Designing an antibody Fv against a Streptomyces CSD domain-containing protein

The target is a CSD domain-containing protein from Streptomyces, or possibly one domain of it: MTEQRREGIVDWWDRERGYGFIVPFGDTDQIYVEASALEGTHVLSCEQHVSFLLQFTEGRFQARSVRP

The starting Fv has a heavy chain (HC) and a light chain (LC), each numbered sequentially: VH: EVQLVESGGGLVQPGGSLRLSCAASGFNFSLKVMNWVRQAPGKGLEWVGQIWLKYSNYTTHYAESVKGRFTISRDDSKNSLYLQMNSLKTEDTAVYYCARNERIVLSPLDYWGQGTTVTVSS VL: DIVMTQTPLSLSVTPGQPASISCKSSQSLVDEFGFTYLNWVLQKPGQSPQRLIYEASKRASGVPDRFSGSGSGTDFTLKISRVEAEDVGVYYCMQSLGLITFGQGTKLEIK

Co-folded model of the target and the binder:
Amino acid sequence: MTEQRREGIVDWWDRERGYGFIVPFGDTDQIYVEASALEGTHVLSCEQHVSFLLQFTEGRFQARSVRP
Amino acid sequence: EVQLVESGGGLVQPGGSLRLSCAASGFNFSLKVMNWVRQAPGKGLEWVGQIWLKYSNYTTHYAESVKGRFTISRDDSKNSLYLQMNSLKTEDTAVYYCARNERIVLSPLDYWGQGTTVTVSS
Amino acid sequence: DIVMTQTPLSLSVTPGQPASISCKSSQSLVDEFGFTYLNWVLQKPGQSPQRLIYEASKRASGVPDRFSGSGSGTDFTLKISRVEAEDVGVYYCMQSLGLITFGQGTKLEIK
Repeated sequence: MTEQRREGIVDWWDRERGYGFIVPFGDTDQIYVEASALEGTHVLSCEQHVSFLLQFTEGRFQARSVRP
Repeated sequence: EVQLVESGGGLVQPGGSLRLSCAASGFNFSLKVMNWVRQAPGKGLEWVGQIWLKYSNYTTHYAESVKGRFTISRDDSKNSLYLQMNSLKTEDTAVYYCARNERIVLSPLDYWGQGTTVTVSS
Repeated sequence: DIVMTQTPLSLSVTPGQPASISCKSSQSLVDEFGFTYLNWVLQKPGQSPQRLIYEASKRASGVPDRFSGSGSGTDFTLKISRVEAEDVGVYYCMQSLGLITFGQGTKLEIK
């Protein structure tokens, strides 16, 4: 289990609070993402394609190293 | 703006089959999870199932009451959602609605069609 | 399946008076990030259902501010501060944490 870069679609992004959700390709769950995880941008848009790595912390998955 | 129009309802005998369609317009259909919901005469709402995006390999989920008999599909090039109903029972008699999720999970069923009536009767 | 239980199942209200509908779920509807998957739907007589509330307390577009949703975990409430004639219909709570399920519905009538 080598960690792999995943791809997904941004489901929703809250511009005011700086967080949102990504739905990974091949999956029906959603992955939490914060602005601090973004590379090359400070915001995402609904329906945007991104790539990312999964971060497992305190029993939760969320996105890190998110690239537009 | 957003429109969902169901069609294909009618009278069918128990054991028969019927295919419903839902024509969508006014939004990016290919990026929305789509649902079927039904309402038997004089009864409440019952979720039938949903179909996810191409990116999720069009994964479907169904209520236990219809699993194995109903199949949901979509054609993103035609902005169309379908419900294939096989082995119909009298308890499948209902108005069938298509409905979309505004956001994949957190904002479900934000727009509904007008419904199409299916009557299963001998 | 997550079971949704509404009370009351029927409600008759004098115009201008408040109304309150309770909805209970068989398990928590709050995820690990604090988002709540509770929604309210209204079906007016002879019409298709329409969304009223999502995320427990957020009003859908076009819904008057006399409608408010509240609650957390397993206990939720829809309130109408002053019932109007146009509010008649059947109100359903609905969860979207798992496979979507609806409550039994609450029929609101004007007396």

All structures and outcomes here are computed rather than measured, and real binding may differ.

Round 1. With arginine in place of HC Tyr55 and tyrosine in place of LC Phe35, predicted binding is weaker. The first mutation trades an aromatic ring in CDR-H2 for a positive charge, and the second adds a hydroxyl in CDR-L1. Neither design can be placed reliably on the target, so contacts cannot explain the loss. The starting design remains the template, the best design so far.

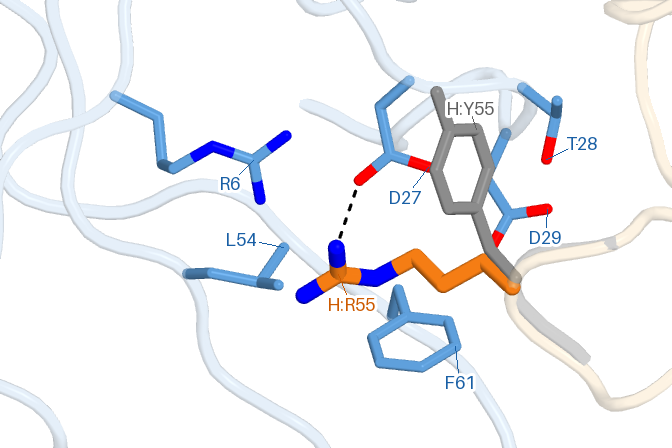
Arginine (orange) in place of HC Tyr55 (gray), designs superimposed, with target residues including Asp27, Thr28 and Asp29 in blue. In every panel, a dashed line is a polar contact in that particular model; some don't hold up in repeat predictions, and the text doesn't count them.

Round 2. Lysine in place of HC Tyr55, together with valine in place of LC Phe33, gives a poorer predicted binder than the template. Each mutation removes an aromatic ring, but the binding mode is still uncertain and their effects cannot be separated.

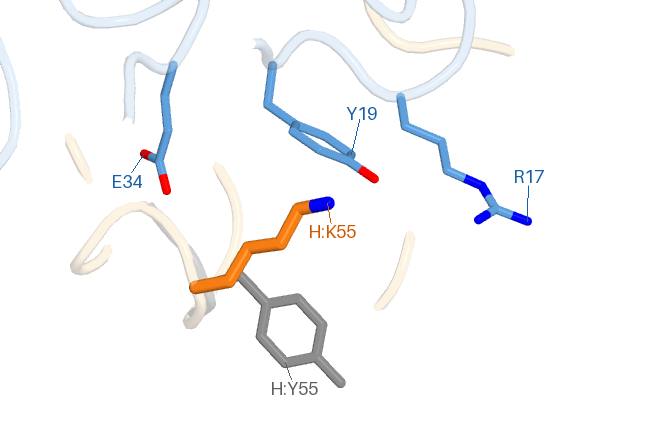
Lysine in place of HC Tyr55, designs superimposed, with target Arg17, Tyr19 and Glu34.

Round 3. Tryptophan in place of HC Tyr55 is disfavored by the calculation. There are no dependable contacts to consult, but the failure of a larger ring suggests that being aromatic is not enough here. The template keeps its tyrosine.

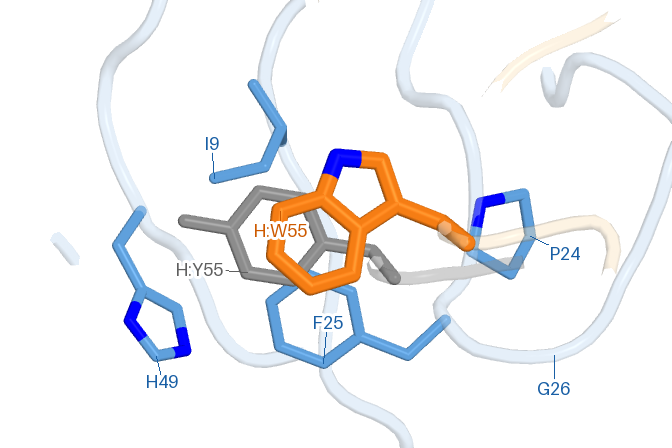
Tryptophan in place of HC Tyr55, with target Ile9, Phe25, Gly26 and His49.

Round 4. Histidine in place of LC Glu32 weakens predicted binding. A negative charge in CDR-L1 gives way to a mostly neutral ring, but the modelled complex is too uncertain to show why that matters. Glutamate stays.

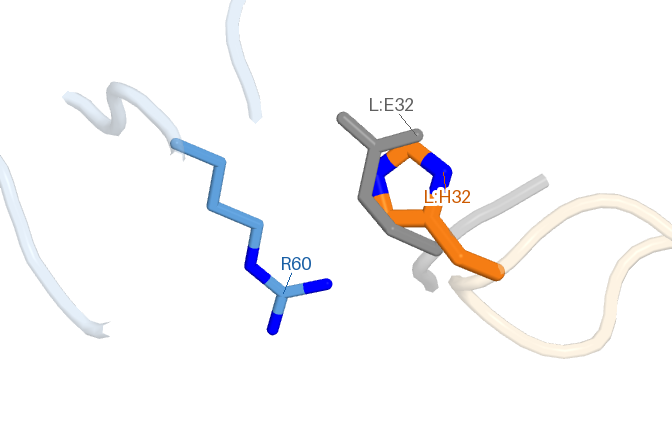
Histidine in place of LC Glu32, with target Arg60.

Round 5. The design with isoleucine in place of HC Asn28 and tyrosine in place of HC Arg103 is a poorer predicted binder. CDR-H1 loses a polar amide and CDR-H3 a positive charge, again with no trustworthy contacts to interpret. Neither mutation is kept.

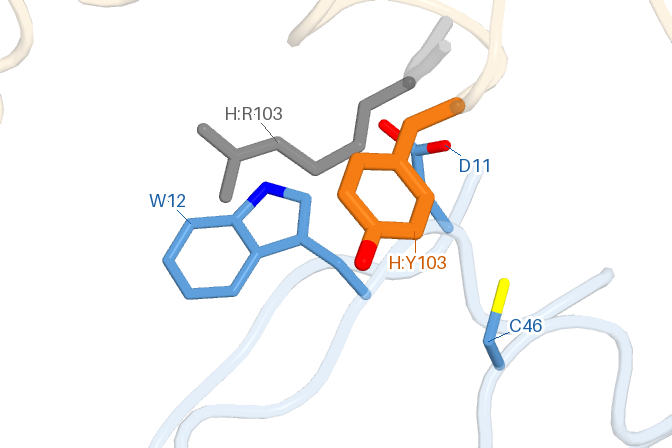
Tyrosine in place of HC Arg103, with target Asp11, Trp12 and Cys46.

Round 6. Asparagine in place of HC Arg103 and glycine in place of LC Phe33 together make predicted binding weaker. Both shorten large side chains, and glycine may loosen CDR-L1, though the unresolved binding mode leaves the cause open. The starting design is still the template.

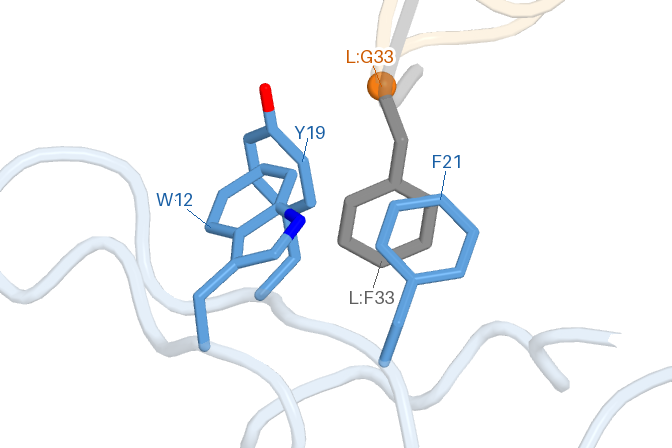
Glycine in place of LC Phe33, designs superimposed, with target Trp12, Tyr19 and Phe21.

Round 7. Serine in place of HC Ile104 is favored by the calculation. Whereas the isoleucine design has no well-defined position on the target, this one does, and the new CDR-H3 residue hydrogen bonds to target Asp11 through both backbone and side chain. A hydroxyl suits a carboxylate, and a residue smaller than isoleucine may also let the loop approach the target's strand. This design becomes the template.

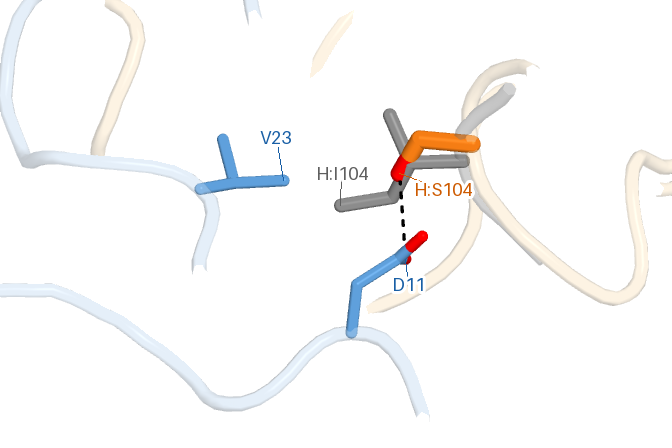
Serine in place of HC Ile104, with target Asp11 and Val23.

Round 8. With tyrosine in place of HC Leu31, predicted binding is stronger. Leucine at this CDR-H1 position rests against target Glu47. Tyrosine keeps that contact, reaches target Ile9 and hydrogen bonds to target His49. The gain plausibly comes from a longer side chain that offers a ring to a nonpolar neighbor and a hydroxyl to a polar one. The mutation joins the template.

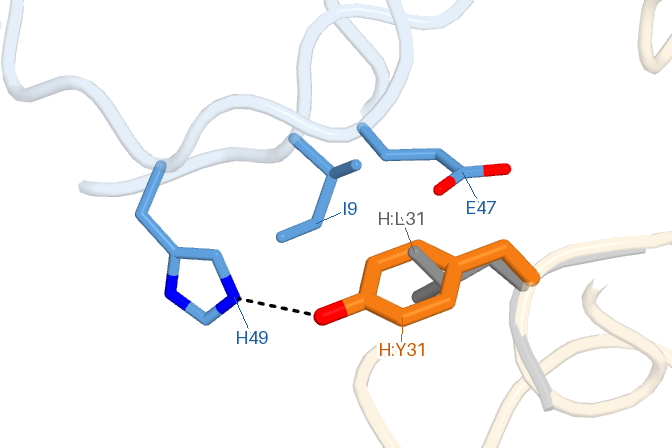
Tyrosine in place of HC Leu31, with target Ile9, Glu47 and His49.

Round 9. Valine in place of HC Ser104, with methionine in place of HC Val105, yields a much better predicted binder. Valine gives up serine's side-chain hydrogen bond but keeps the backbone bond to target Asp11, and it packs against target Asp11 and Val23. Methionine lies against target Gln30, as its predecessor does. Position 104 may suit a compact side chain with some nonpolar surface, but the longer, flexible methionine could also contribute, so neither earns the credit alone. Both enter the template.

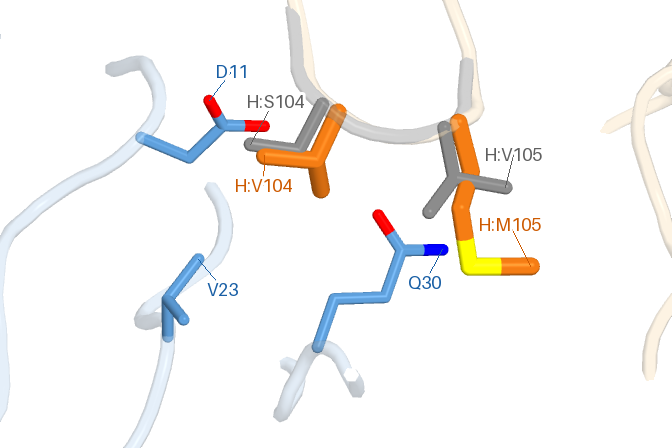
Valine in place of HC Ser104 and methionine in place of HC Val105, with target Asp11, Val23 and Gln30.

Round 10. Serine in place of LC Phe35 makes predicted binding far weaker. In the template, this phenylalanine nestles among target Trp12, Tyr19, Phe21 and Tyr32; with serine, the Fv can no longer be positioned with confidence. A small polar side chain probably cannot cover this aromatic patch, which points to the ring as an anchor. Phenylalanine is retained.

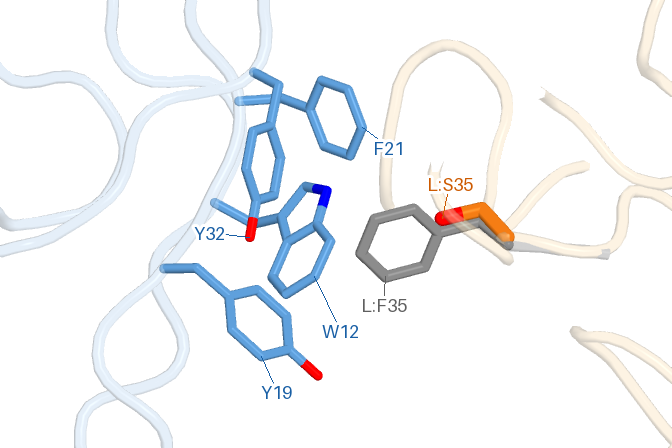
Serine in place of LC Phe35, designs superimposed, with target Trp12, Tyr19, Phe21 and Tyr32.

Round 11. Aspartate in place of LC Glu32 leaves predicted binding about the same. Either residue lies against target Arg60 and makes a backbone hydrogen bond to it. Shortening the side chain preserves both that bond and the negative charge, which may be why it matters so little. The template keeps glutamate.

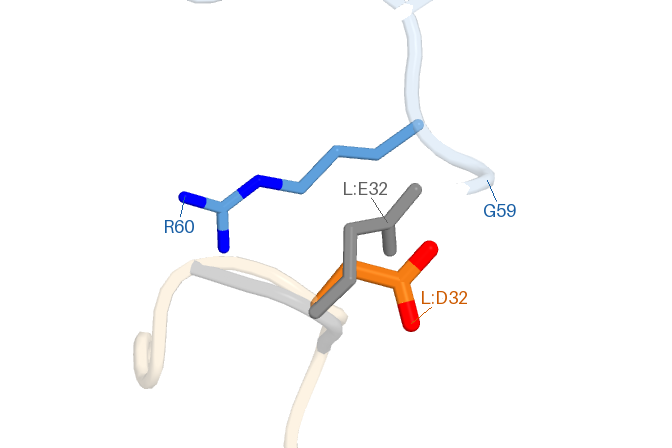
Aspartate in place of LC Glu32, with target Gly59 and Arg60.

Round 12. The pairing of valine in place of HC Tyr31 and asparagine in place of HC Tyr55 is strongly disfavored by the calculation. Valine still meets target Glu47 but loses Ile9. Asparagine preserves the contact with target Phe25 and the backbone-to-backbone hydrogen bond with Gly26, yet loses the packing against Ile9 and His49 and the hydrogen bond to His49. The shorter side chains appear to leave this patch uncovered, although their shares of the loss are unknown. Both tyrosines stay.

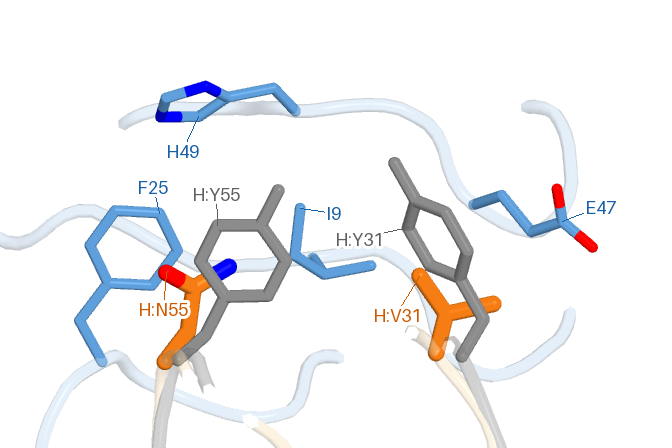
Valine in place of HC Tyr31 and asparagine in place of HC Tyr55, with target Ile9, Phe25, Glu47 and His49.

Round 13. With asparagine in place of HC Tyr55 and arginine in place of HC Thr59, the design is a far poorer predicted binder. In the template, the tyrosine packs against target Ile9, Phe25 and His49, and the threonine against target Thr28. The variant has no reliable placement. Losing the ring, crowding CDR-H2 with a long charged side chain, or both could be responsible. The template is unchanged.

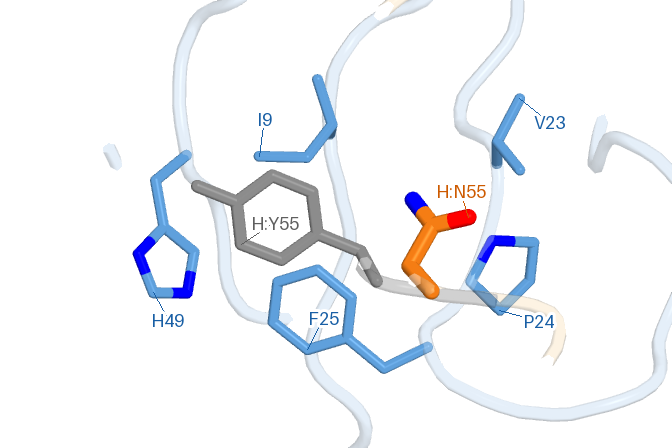
Asparagine in place of HC Tyr55, with target Ile9, Val23, Phe25 and His49.

Round 14. Asparagine in place of both HC Arg103 and LC Asp31 gives much weaker predicted binding. HC Asn103 keeps arginine's contact with target Trp12 and adds a hydrogen bond to the backbone of target Asp11, while LC residue 31 only grazes target Phe21 in either form. These contacts do not explain the drop. Each mutation removes a charge, and arginine can interact favorably with a tryptophan ring, but this is conjecture. Both mutations are discarded.

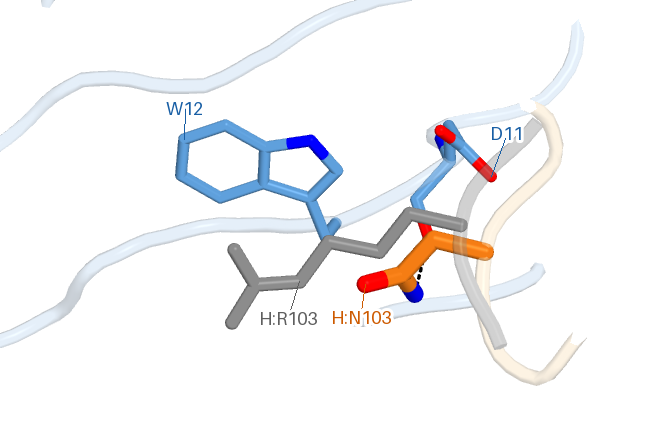
Asparagine in place of HC Arg103, with target Asp11 and Trp12.

Round 15. Methionine in place of HC Lys32, combined with serine in place of HC Thr59, is heavily disfavored by the calculation. The template's lysine just brushes target Cys46 and Glu47, and its threonine sits against target Thr28; the variant's binding mode is uncertain. The lysine's charge near a glutamate may matter, as may the threonine's methyl group, but the pair cannot distinguish them. The template stands.

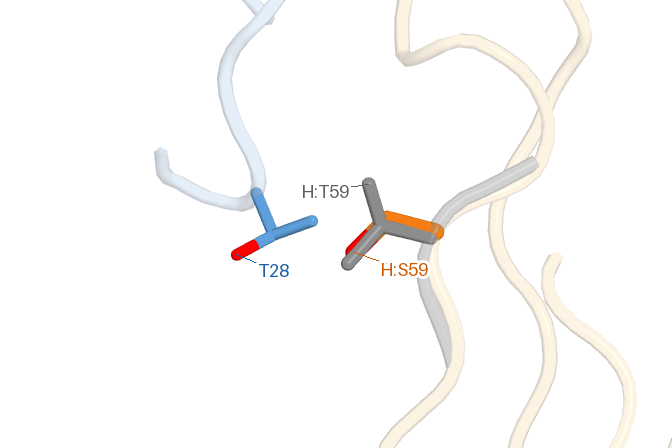
Serine in place of HC Thr59, designs superimposed, with target Thr28.

The best design overall comes from round 9 and is a far better predicted binder than the start. It carries tyrosine in place of HC Leu31, valine in place of HC Ile104 and methionine in place of HC Val105.

Its sequence is: VH: EVQLVESGGGLVQPGGSLRLSCAASGFNFSYKVMNWVRQAPGKGLEWVGQIWLKYSNYTTHYAESVKGRFTISRDDSKNSLYLQMNSLKTEDTAVYYCARNERVMLSPLDYWGQGTTVTVSS VL: DIVMTQTPLSLSVTPGQPASISCKSSQSLVDEFGFTYLNWVLQKPGQSPQRLIYEASKRASGVPDRFSGSGSGTDFTLKISRVEAEDVGVYYCMQSLGLITFGQGTKLEIK

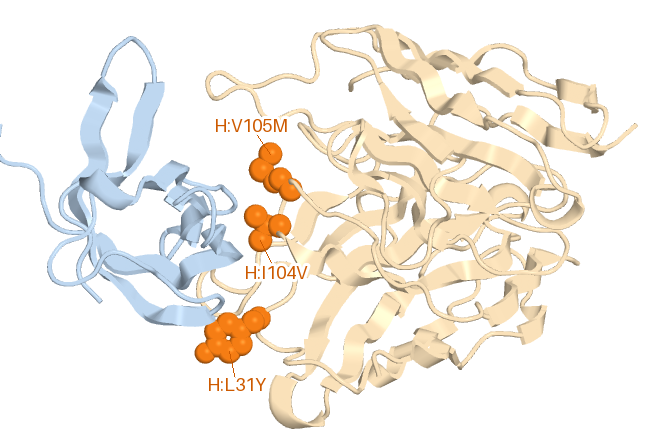
The whole final complex, with the target pale blue, the binder pale orange and side chains that differ from the start as orange spheres.

Against this target, the predictions favor aromatic side chains on two patches. LC Phe35 covers target Trp12, Tyr19, Phe21 and Tyr32. HC Tyr31 and HC Tyr55 converge on target Ile9, the former also touching Glu47 and the latter Phe25 and His49. In the final model, the hydrogen bond to target His49 comes from HC Tyr55 rather than HC Tyr31.

In CDR-H3, the calculation prefers a compact residue at HC 104 with a backbone hydrogen bond to target Asp11, and does best with valine there alongside HC Met105 against target Gln30. At LC 32, beside target Arg60, either acidic residue serves.

The predictions argue against serine at LC 35, histidine at LC 32 and tryptophan at HC 55. They also disfavor every tested design with a nonaromatic residue at HC 55 or a replacement for HC Thr59, HC Arg103 or LC Phe33, although that evidence comes only from paired mutations.